Editing a nanobody against a four-helix bundle

We start with a nanobody of 125 residues, modelled with its CDR2 and CDR3 loops and part of its framework lying against the helices of its target, a four-helix bundle protein from an unclassified Candidatus Omnitrophota bacterium.

The target sequence: MPIYPDRRGFFKKTRFSVKKPIRSFRDLEVYQRTARLATEIYSKIMPVLEGKNCPVKDKLTEIALFIPSSIAVAHSRRFEGKEELKIMEEILEACNKAVVYLEQIRDIFAQELDRVLCEDLIKRYIYARRKIFNLYKAWLRFGQEHALNK

The starting nanobody: QVQLQESGGGLVQPGGSLRLSCAASGFTSSIAVMGWFRQAPGKEREFVAASLRSLGSTNYADSVKGRFTISTDNAKNTVYLQMNSLNSGDTAVYYCAAIVLRGDSDDDPELKFYWGQGTQVTVSS

Backbone model:
């Protein structure tokens, strides 16, 4: 077990990482990343926007929650091919909207918000979208195509 | 640079079971999908089953749903096909296949298909 900061200072045997089995949507990397993004938006962005006239604020809140919840829904449908792919498309669209809303907030509230924070959140949504898109394309192609694999 | 090695084929009676394995080696961290195709004599290669590694998703051809189960051991980069209730229509060479994601394009990744050499499954009485 590896030694980590659990304050007892013990060292467990070291082992090379074995990827954890997927037993719950909580084990999915894309869920973990987007759930953290939603948390950071609530804790770091929304307080700064409190009391301001910002219609994009409500849209960003909605989309930030939609993405991880929809990943969990897609996971529940992981044995229902076309339904999972359809939800993945909605998640990809939502990631794009999150980026647009964050860019608008970054620019409109440049005096109130840390630009570095906004850019970090934007880059992480772009990364999450890229990961989901790559999986979506691979899944779509594998499911459609003995004819395309020549 | 992915290599796929199938095993577990053989001769089995109708109603019997077999378990196929496919071990991947090489640059396996970029494998997104692993699965199985089959080709019966005189027929075109057809899809059997697939697993999307990072999400745990699975898909099956209609002809094998309920009889075949795909599973994975990501620690060993291995995909399995449990085949139950076999009938003569399942006689074929079974090929492992994988899609590898390559490149650093944000919107249009390079997809590369890799194939194993195949393992024979024969269902006869």
């Amino acid at each position: 077990m590896p030694i980590y900061p659990d304050r007892r200072g013990f060292f467990k045997k070291t082992r090379f990482s074995v990827k954890k089995p997927i037993r719950s949507f909580r084990d999915l990397e894309v869920y973990q990343r987007t759930a953290r993004l939603a948390t950071e938006i609530y804790s770091k962005i929304m307080p700064v926007l409190e009391g301001k006239n910002c219609p994009v604020k409500d849209k960003l809140t909605e989309i930030a929650l939609f993405i991880p919840s929809s990943i969990a829904v897609a996971h529940s449908r992981r044995f229902e091919g076309k339904e999972e792919l359809k939800i993945m498309e909605e998640i990809l669209e939502a990631c794009n909207k999150a980026v647009v809303y964050l860019e608008q907030i970054r620019d409109i509230f440049a005096q109130e918000l840390d630009r570095v924070l906004c850019e970090d959140l934007i880059k992480r949504y772009i990364y999450a979208r890229r990961k989901i898109f790559n999986l979506y394309k691979a899944w779509l192609r594998f499911g459609q195509e003995h004819a395309l694999n020549k | 640079q992915v290599q796929l090695q199938e095993s577990g084929g053989g001769l089995v009676q109708p109603g019997g079971s077999l378990r196929l394995s496919c071990a991947a080696s090489g640059f396996t961290s970029s494998i997104a999908v692993m699965g199985w195709f089959r080709q019966a004599p005189g027929k075109e290669r057809e899809f059997v089953a697939a697993s999307l590694r990072s999400l745990g998703s699975t898909n099956y051809a209609d002809s094998v749903k309920g009889r075949f189960t795909i599973s994975t051991d990501n620690a060993k980069n291995t995909v399995y096909l449990q085949m139950n209730s076999l009938n003569s229509g399942d006689t074929a060479v079974y090929y492992c296949a994988a899609i590898v994601l390559r490149g650093d394009s944000d919107d249009d990744p390079e997809l590369k298909f890799y194939w194993g050499q195949g393992t024979q499954v024969t269902v006869s009485s």

Numbering runs sequentially along each chain, with no antibody scheme. All the structures here, and all the effects of changing the sequence, are computed rather than measured.

The binder's V33, F37, F47 and A50 gather around the target's F142, while its L52, S57 and N59 rest on the target's W139. CDR3 runs along the same helix, pairing its aspartates with the target's R129, R130 and K137. Each variant is made from the current lead, the best design so far, and compared with it.

The N59G variant is thought to leave this binder far less able to bind the target. The asparagine in CDR2 lies against the target's W139, and with glycine no reliable pose emerges. Removing the side chain probably takes away that support and loosens the backbone.

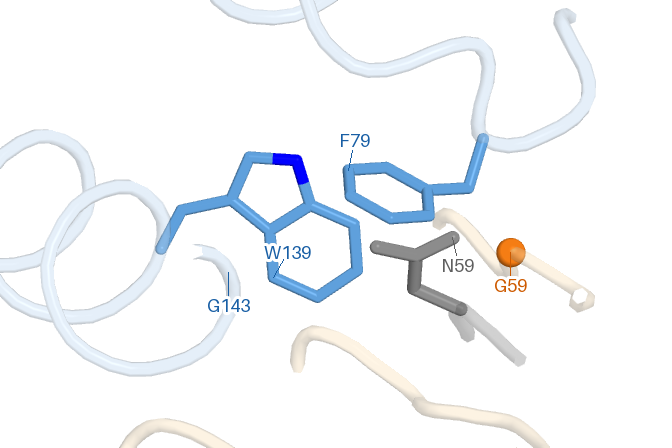
N59G near the target's F79, W139 and G143, with the old side chain gray, the new one orange and target residues blue. In every panel, a dashed line is a polar contact in that particular model; some don't hold up in repeat predictions, and the text doesn't count them.

Carrying L52W and D106E, the binder forms a predicted interaction much weaker than the current lead's. Before the edits, L52 touches the target's W139 and D106 pairs with its R130; afterwards the binder cannot be placed with confidence. Tryptophan may be too bulky here, but the edits are not tested apart.

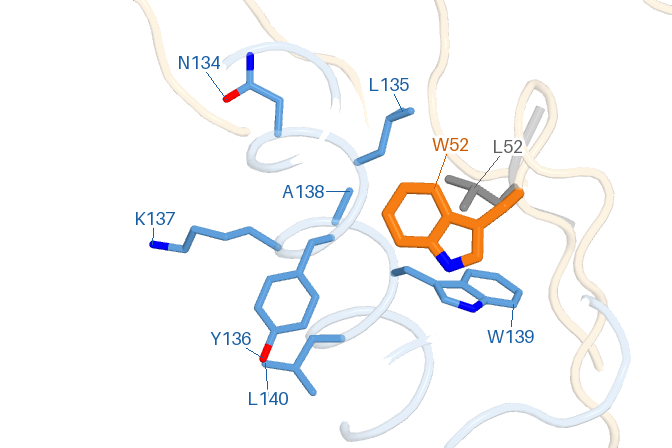
L52W, laid onto the earlier design's pose, beside the target's N134 to L140.

The L55W variant gains predicted affinity. Leucine at this CDR2 position reaches the target's L28 and L135. Tryptophan keeps both, adds I71, A74 and M88, and makes a backbone hydrogen bond to H75. The broad ring seems to fill a hydrophobic hollow between helices, outweighing a lost salt bridge to the target's K137. This becomes the current lead.

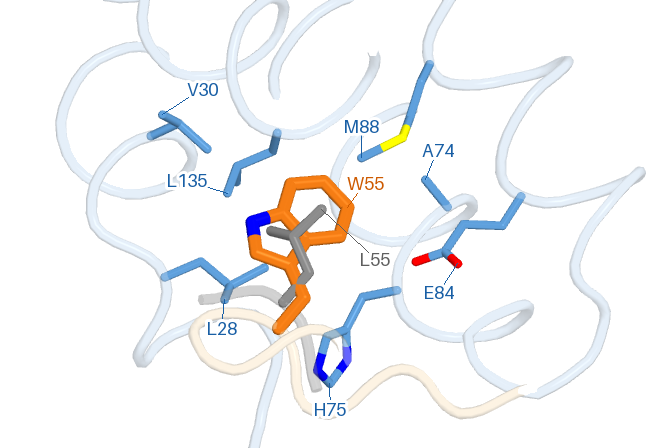
L55W among the target's L28, A74, H75, M88 and L135.

It would seem that L52F with T58I leaves affinity for the target far lower. Phenylalanine still meets the target's W139, while position 58 gives up a backbone hydrogen bond to the target's R78 and leans on F79. Crowding or that lost bond could be responsible.

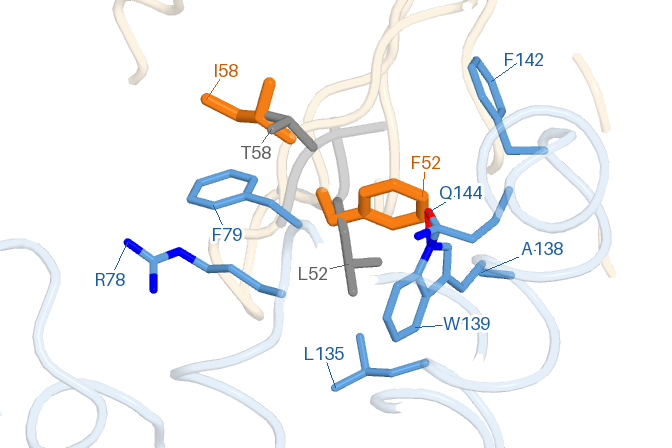
L52F and T58I with the target's R78, F79, L135 and W139.

The S57F variant looks, in the predictions, like a better binder than the current lead. Serine touches the target's R78 and W139 and hydrogen-bonds to E84. Phenylalanine gives up that bond but lies against all three, plus A74 and M88. The binder's W55 also reaches the target's I91 and I132, though it loses its bond to H75. Burying nonpolar surface appears to be worth more here than these polar links, and we carry S57F forward.

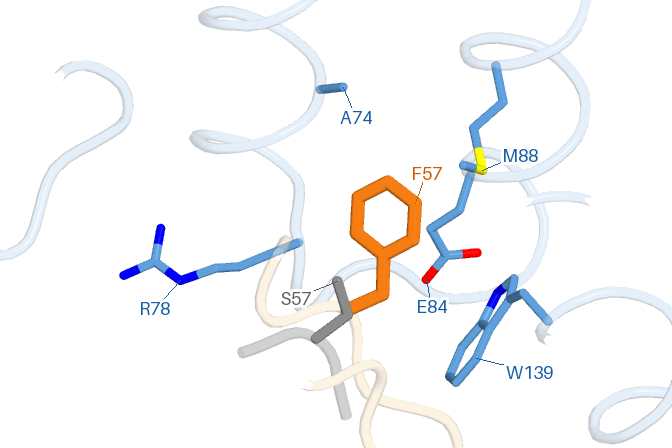
S57F amid the target's A74, R78, E84, M88 and W139.

N59D, D107E and F113Y, when placed in the current lead, shift predicted binding favorably. Position 59 stays on the target's W139, and position 107 has no lasting contact either way. In CDR3, F113 rests on the target's R141 and F142, whereas tyrosine, with its hydroxyl, hydrogen-bonds to E145 and H146. The pose adjusts, bringing the binder's L101 onto the target's K137 and A138. The new bonds are a plausible explanation, but no edit is isolated, and all three go forward.

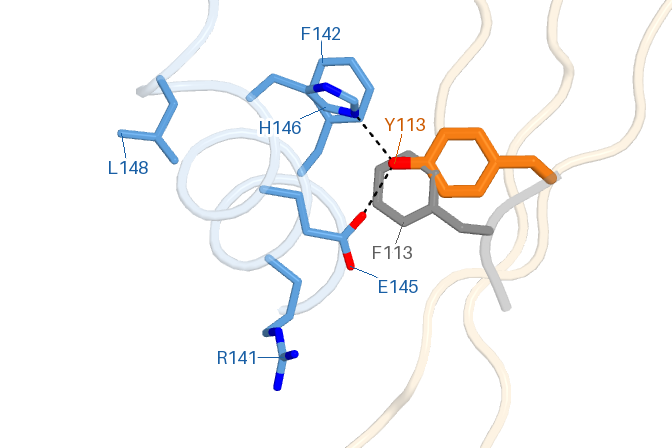
F113Y beside the target's R141, F142, E145 and H146.

The variant with F57S and D59N is thought to leave the binder much less able to bind. Both edits restore starting residues. Serine regains its bond to the target's E84 but lets go of A74 and M88, while position 59 stays on W139. The binder moves, and its W55 leaves the target's I91 and I132. Losing the ring at 57 is the likelier cause, given what adding it does.

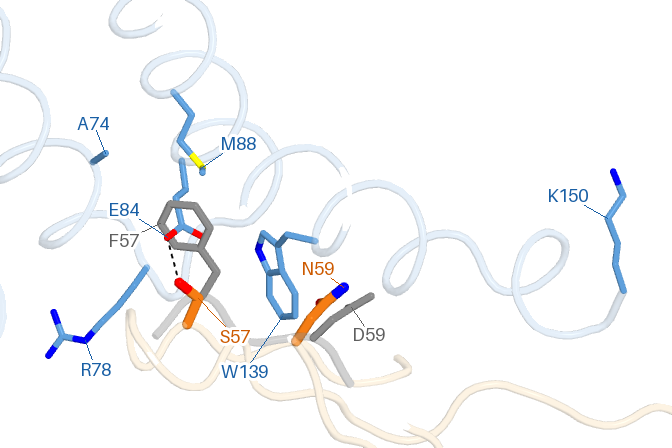
F57S and D59N with the target's A74, R78, E84, M88 and W139.

Carrying G56H and L101A, the binder is expected to interact far more weakly than the current lead. Glycine only grazes the target's R78, and histidine only grazes H75. In CDR3, alanine touches the target's N134 instead of leucine's partners, K137 and A138, and the pose changes. Either lost packing or lost glycine flexibility could matter.

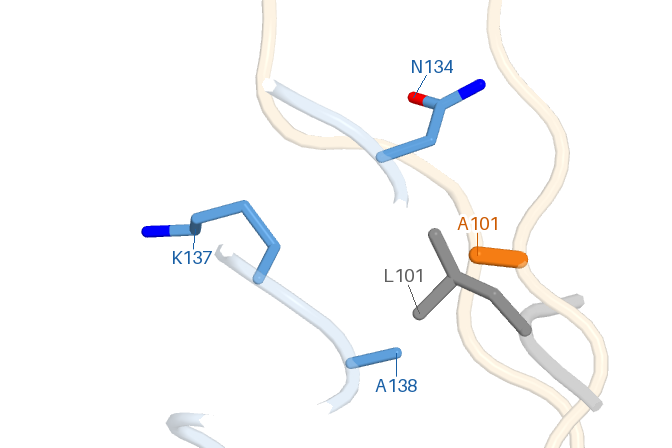
L101A next to the target's N134, K137 and A138.

The Y113K variant loses predicted affinity. Lysine might in principle pair with the target's E145, but it merely brushes R141, and tyrosine's bonds to E145 and H146 disappear as the binder shifts. A flexible, charged side chain seems a poor substitute for a ring that holds its hydroxyl in place.

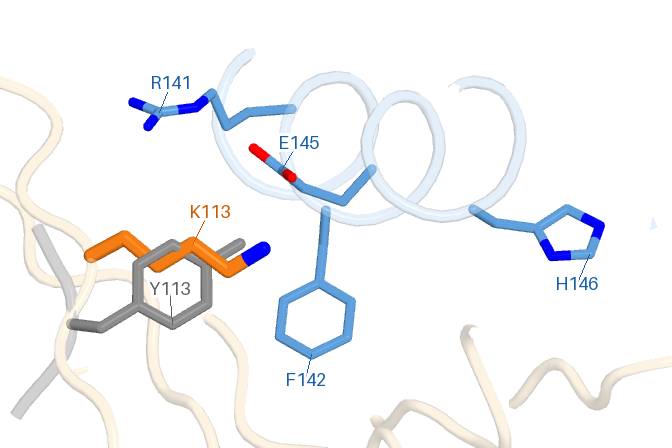
Y113K near the target's R141, F142, E145 and H146.

It would seem that S51Y, D59E and Y113H together leave affinity much lower. Position 51 hardly meets the target's W139 before or after. Glutamate at 59 stays on W139 but brings its negative charge close to the target's E84, and histidine at 113 finds no steady partner to replace E145 and H146. Repulsion and lost hydrogen bonds may both contribute.

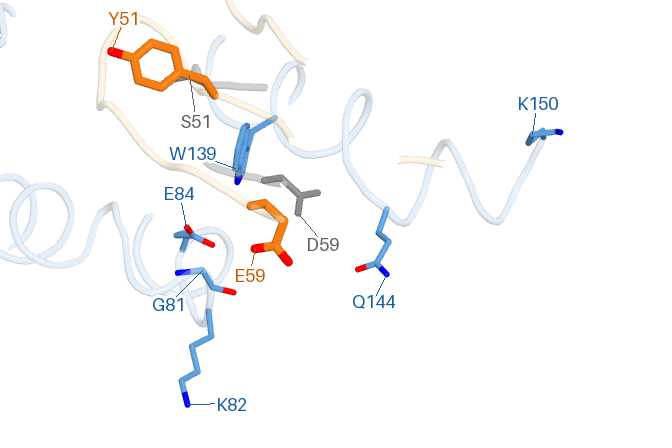
D59E and S51Y with the target's K82, E84, W139 and K150.

The T58I variant, with that edit now alone, looks computationally like a worse binder than the current lead. In this lead, threonine only skims the target's R78, E84 and W139. Isoleucine adds contact with F79 and a backbone bond to R78, yet across the interface the binder's Y113 loses its bond to the target's H146. The local gain may come at the expense of CDR3's fit.

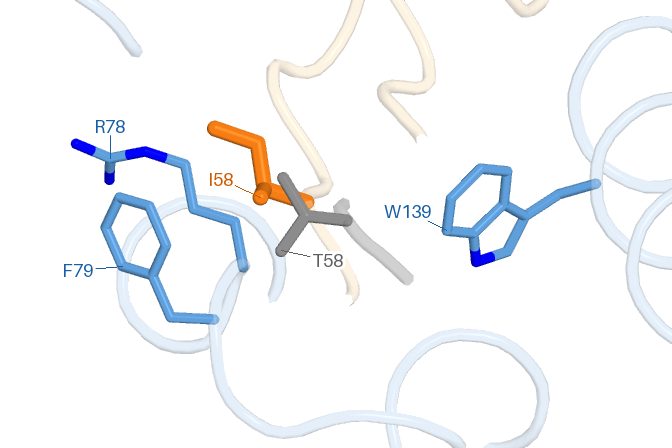
T58I beside the target's R78, F79 and W139.

S54D and I99V, placed in the current lead, move predicted binding in a favorable direction. Position 54 remains at the fringe of the target's L28 and H75, and valine sits on F142 as isoleucine does. Elsewhere, the binder's D106 gains the target's F133 and its W55 leaves L135. These contacts do not explain the improvement. Both edits are kept.

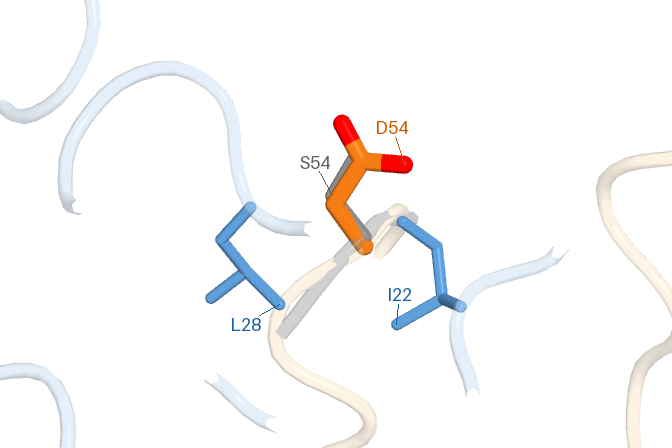
S54D near the target's I22 and L28.

The F57N variant is thought to leave this binder far less able to hold the target. Asparagine hydrogen-bonds to the target's E84 and keeps R78 and W139, but misses A74 and M88, and the pose slips. As with serine, a polar bond apparently cannot replace the ring.

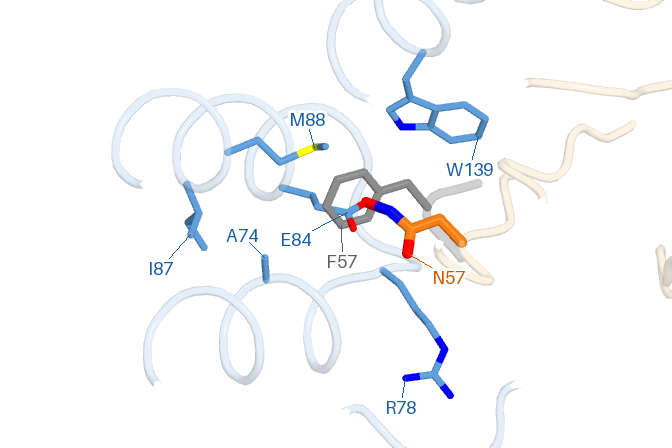
F57N among the target's A74, R78, E84, M88 and W139.

Carrying A32Y, the binder forms a weaker modelled interaction than the current lead. Alanine in CDR1 scarcely reaches the target's L135 and A138; tyrosine presses on both and on N134. Meanwhile the binder's D106 loses its contact with the target's F133 and its salt bridge to K137, so the added bulk may displace CDR3.

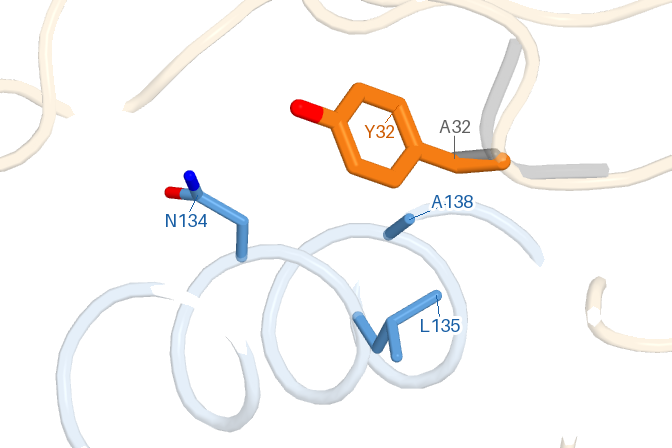
A32Y against the target's N134, L135 and A138.

The F57L variant loses a great deal of predicted affinity. Leucine stays on the target's R78, E84 and W139, but it too falls short of A74 and M88, and the binder shifts. Being hydrophobic is evidently not enough; the site seems to need phenylalanine's reach and flat face.

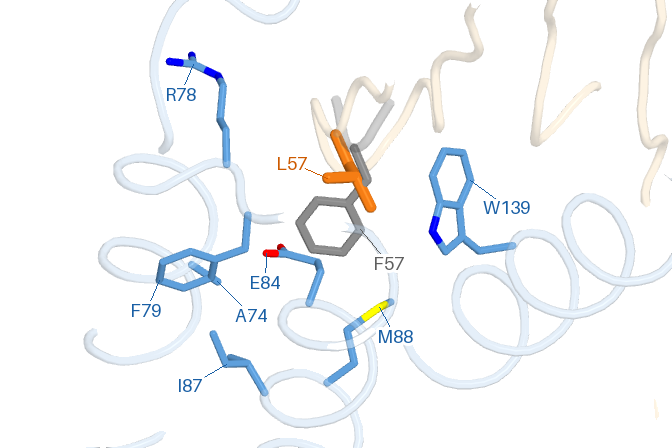
F57L with the target's A74, R78, E84, M88 and W139.

It would seem that G56L leaves affinity for the target far lower. Where glycine has almost no contact, leucine meets the target's I22, L28 and H75. But the binder repositions, pulling its L101 off the target's K137 and A138. Glycine may allow the turn that seats its aromatic neighbors.

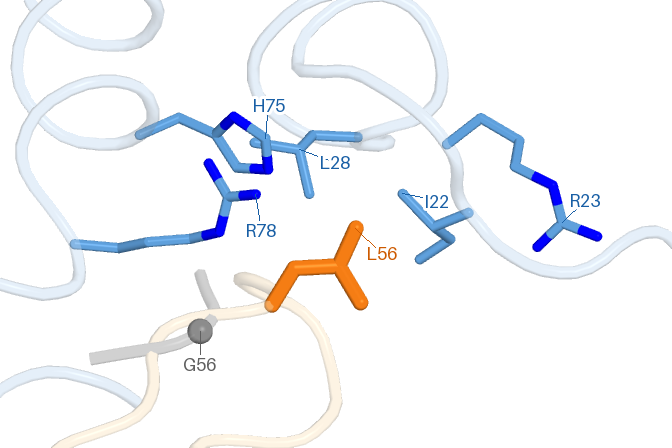
G56L near the target's I22, L28, H75 and R78.

The G56P variant looks like a much worse binder than the current lead in the predictions. Proline adds packing against the target's L28, A74, H75 and R78, yet the pose again moves, and the binder's L52 leaves the target's M88. Every variant replacing this glycine fares badly, which suggests that its small size or backbone freedom matters.

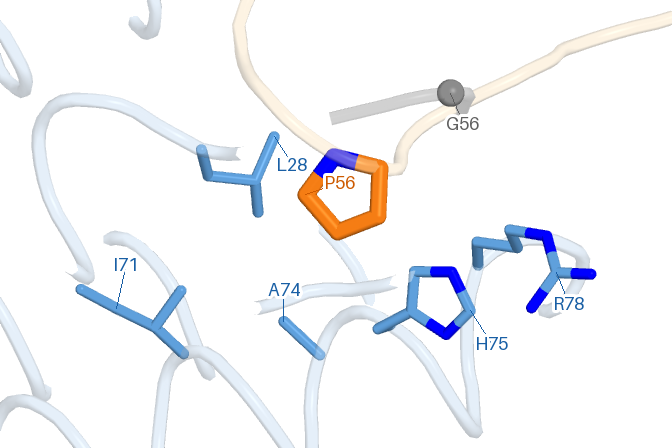
G56P among the target's L28, A74, H75 and R78.

L52M, when placed in the current lead, shifts predicted binding unfavorably. Methionine touches the same target residues as leucine, M88, L135 and W139, so the local contacts offer little explanation. The binder does shift, its L101 again leaving the target's K137 and A138. Leucine's compact, branched shape may simply fit better.

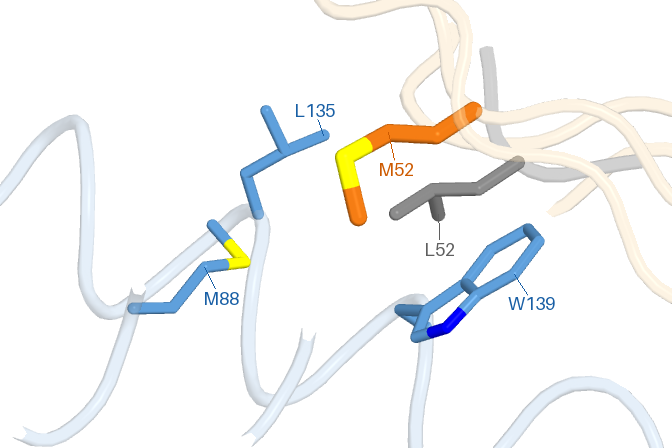
L52M beside the target's M88, L135 and W139.

The best design overall therefore carries S54D, L55W, S57F, N59D, I99V, D107E and F113Y. It is predicted to bind far better than the start, with a confidently modelled interface.

Its sequence: QVQLQESGGGLVQPGGSLRLSCAASGFTSSIAVMGWFRQAPGKEREFVAASLRDWGFTDYADSVKGRFTISTDNAKNTVYLQMNSLNSGDTAVYYCAAVVLRGDSDEDPELKYYWGQGTQVTVSS

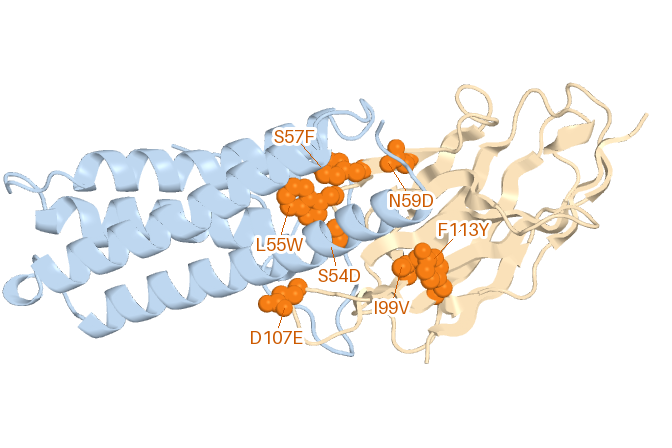
The final complex, with the target pale blue, the binder pale orange and side chains that differ from the start as orange spheres.

So what does this target want? The predictions favor large aromatics in CDR2: tryptophan at 55 for the target's hollow of V30, A74, M88, I91 and I132, and phenylalanine at 57 to span from A74 and M88 to W139. They favor glycine between the two, leucine at 52, threonine at 58, and a short polar side chain at 59 against the target's W139. The binder's hydrophobic V33, F37, F47, A50, V99 and L111 surround the target's F142. Farther along, the favored design has Y113 hydrogen-bonding to the target's E145 and H146, L101 on its K137 and A138, and the acidic D62 and D106 pairing with its K150 and K137.

The predictions argue against shrinking binder position 57, stripping the side chain from 59, replacing G56, putting lysine at 113 or adding bulk at 32, and less certainly against aromatics at 52 or glutamate near the target's E84. Above all, they favor edits that suit the whole interface, since added contacts in one loop repeatedly come with losses in another.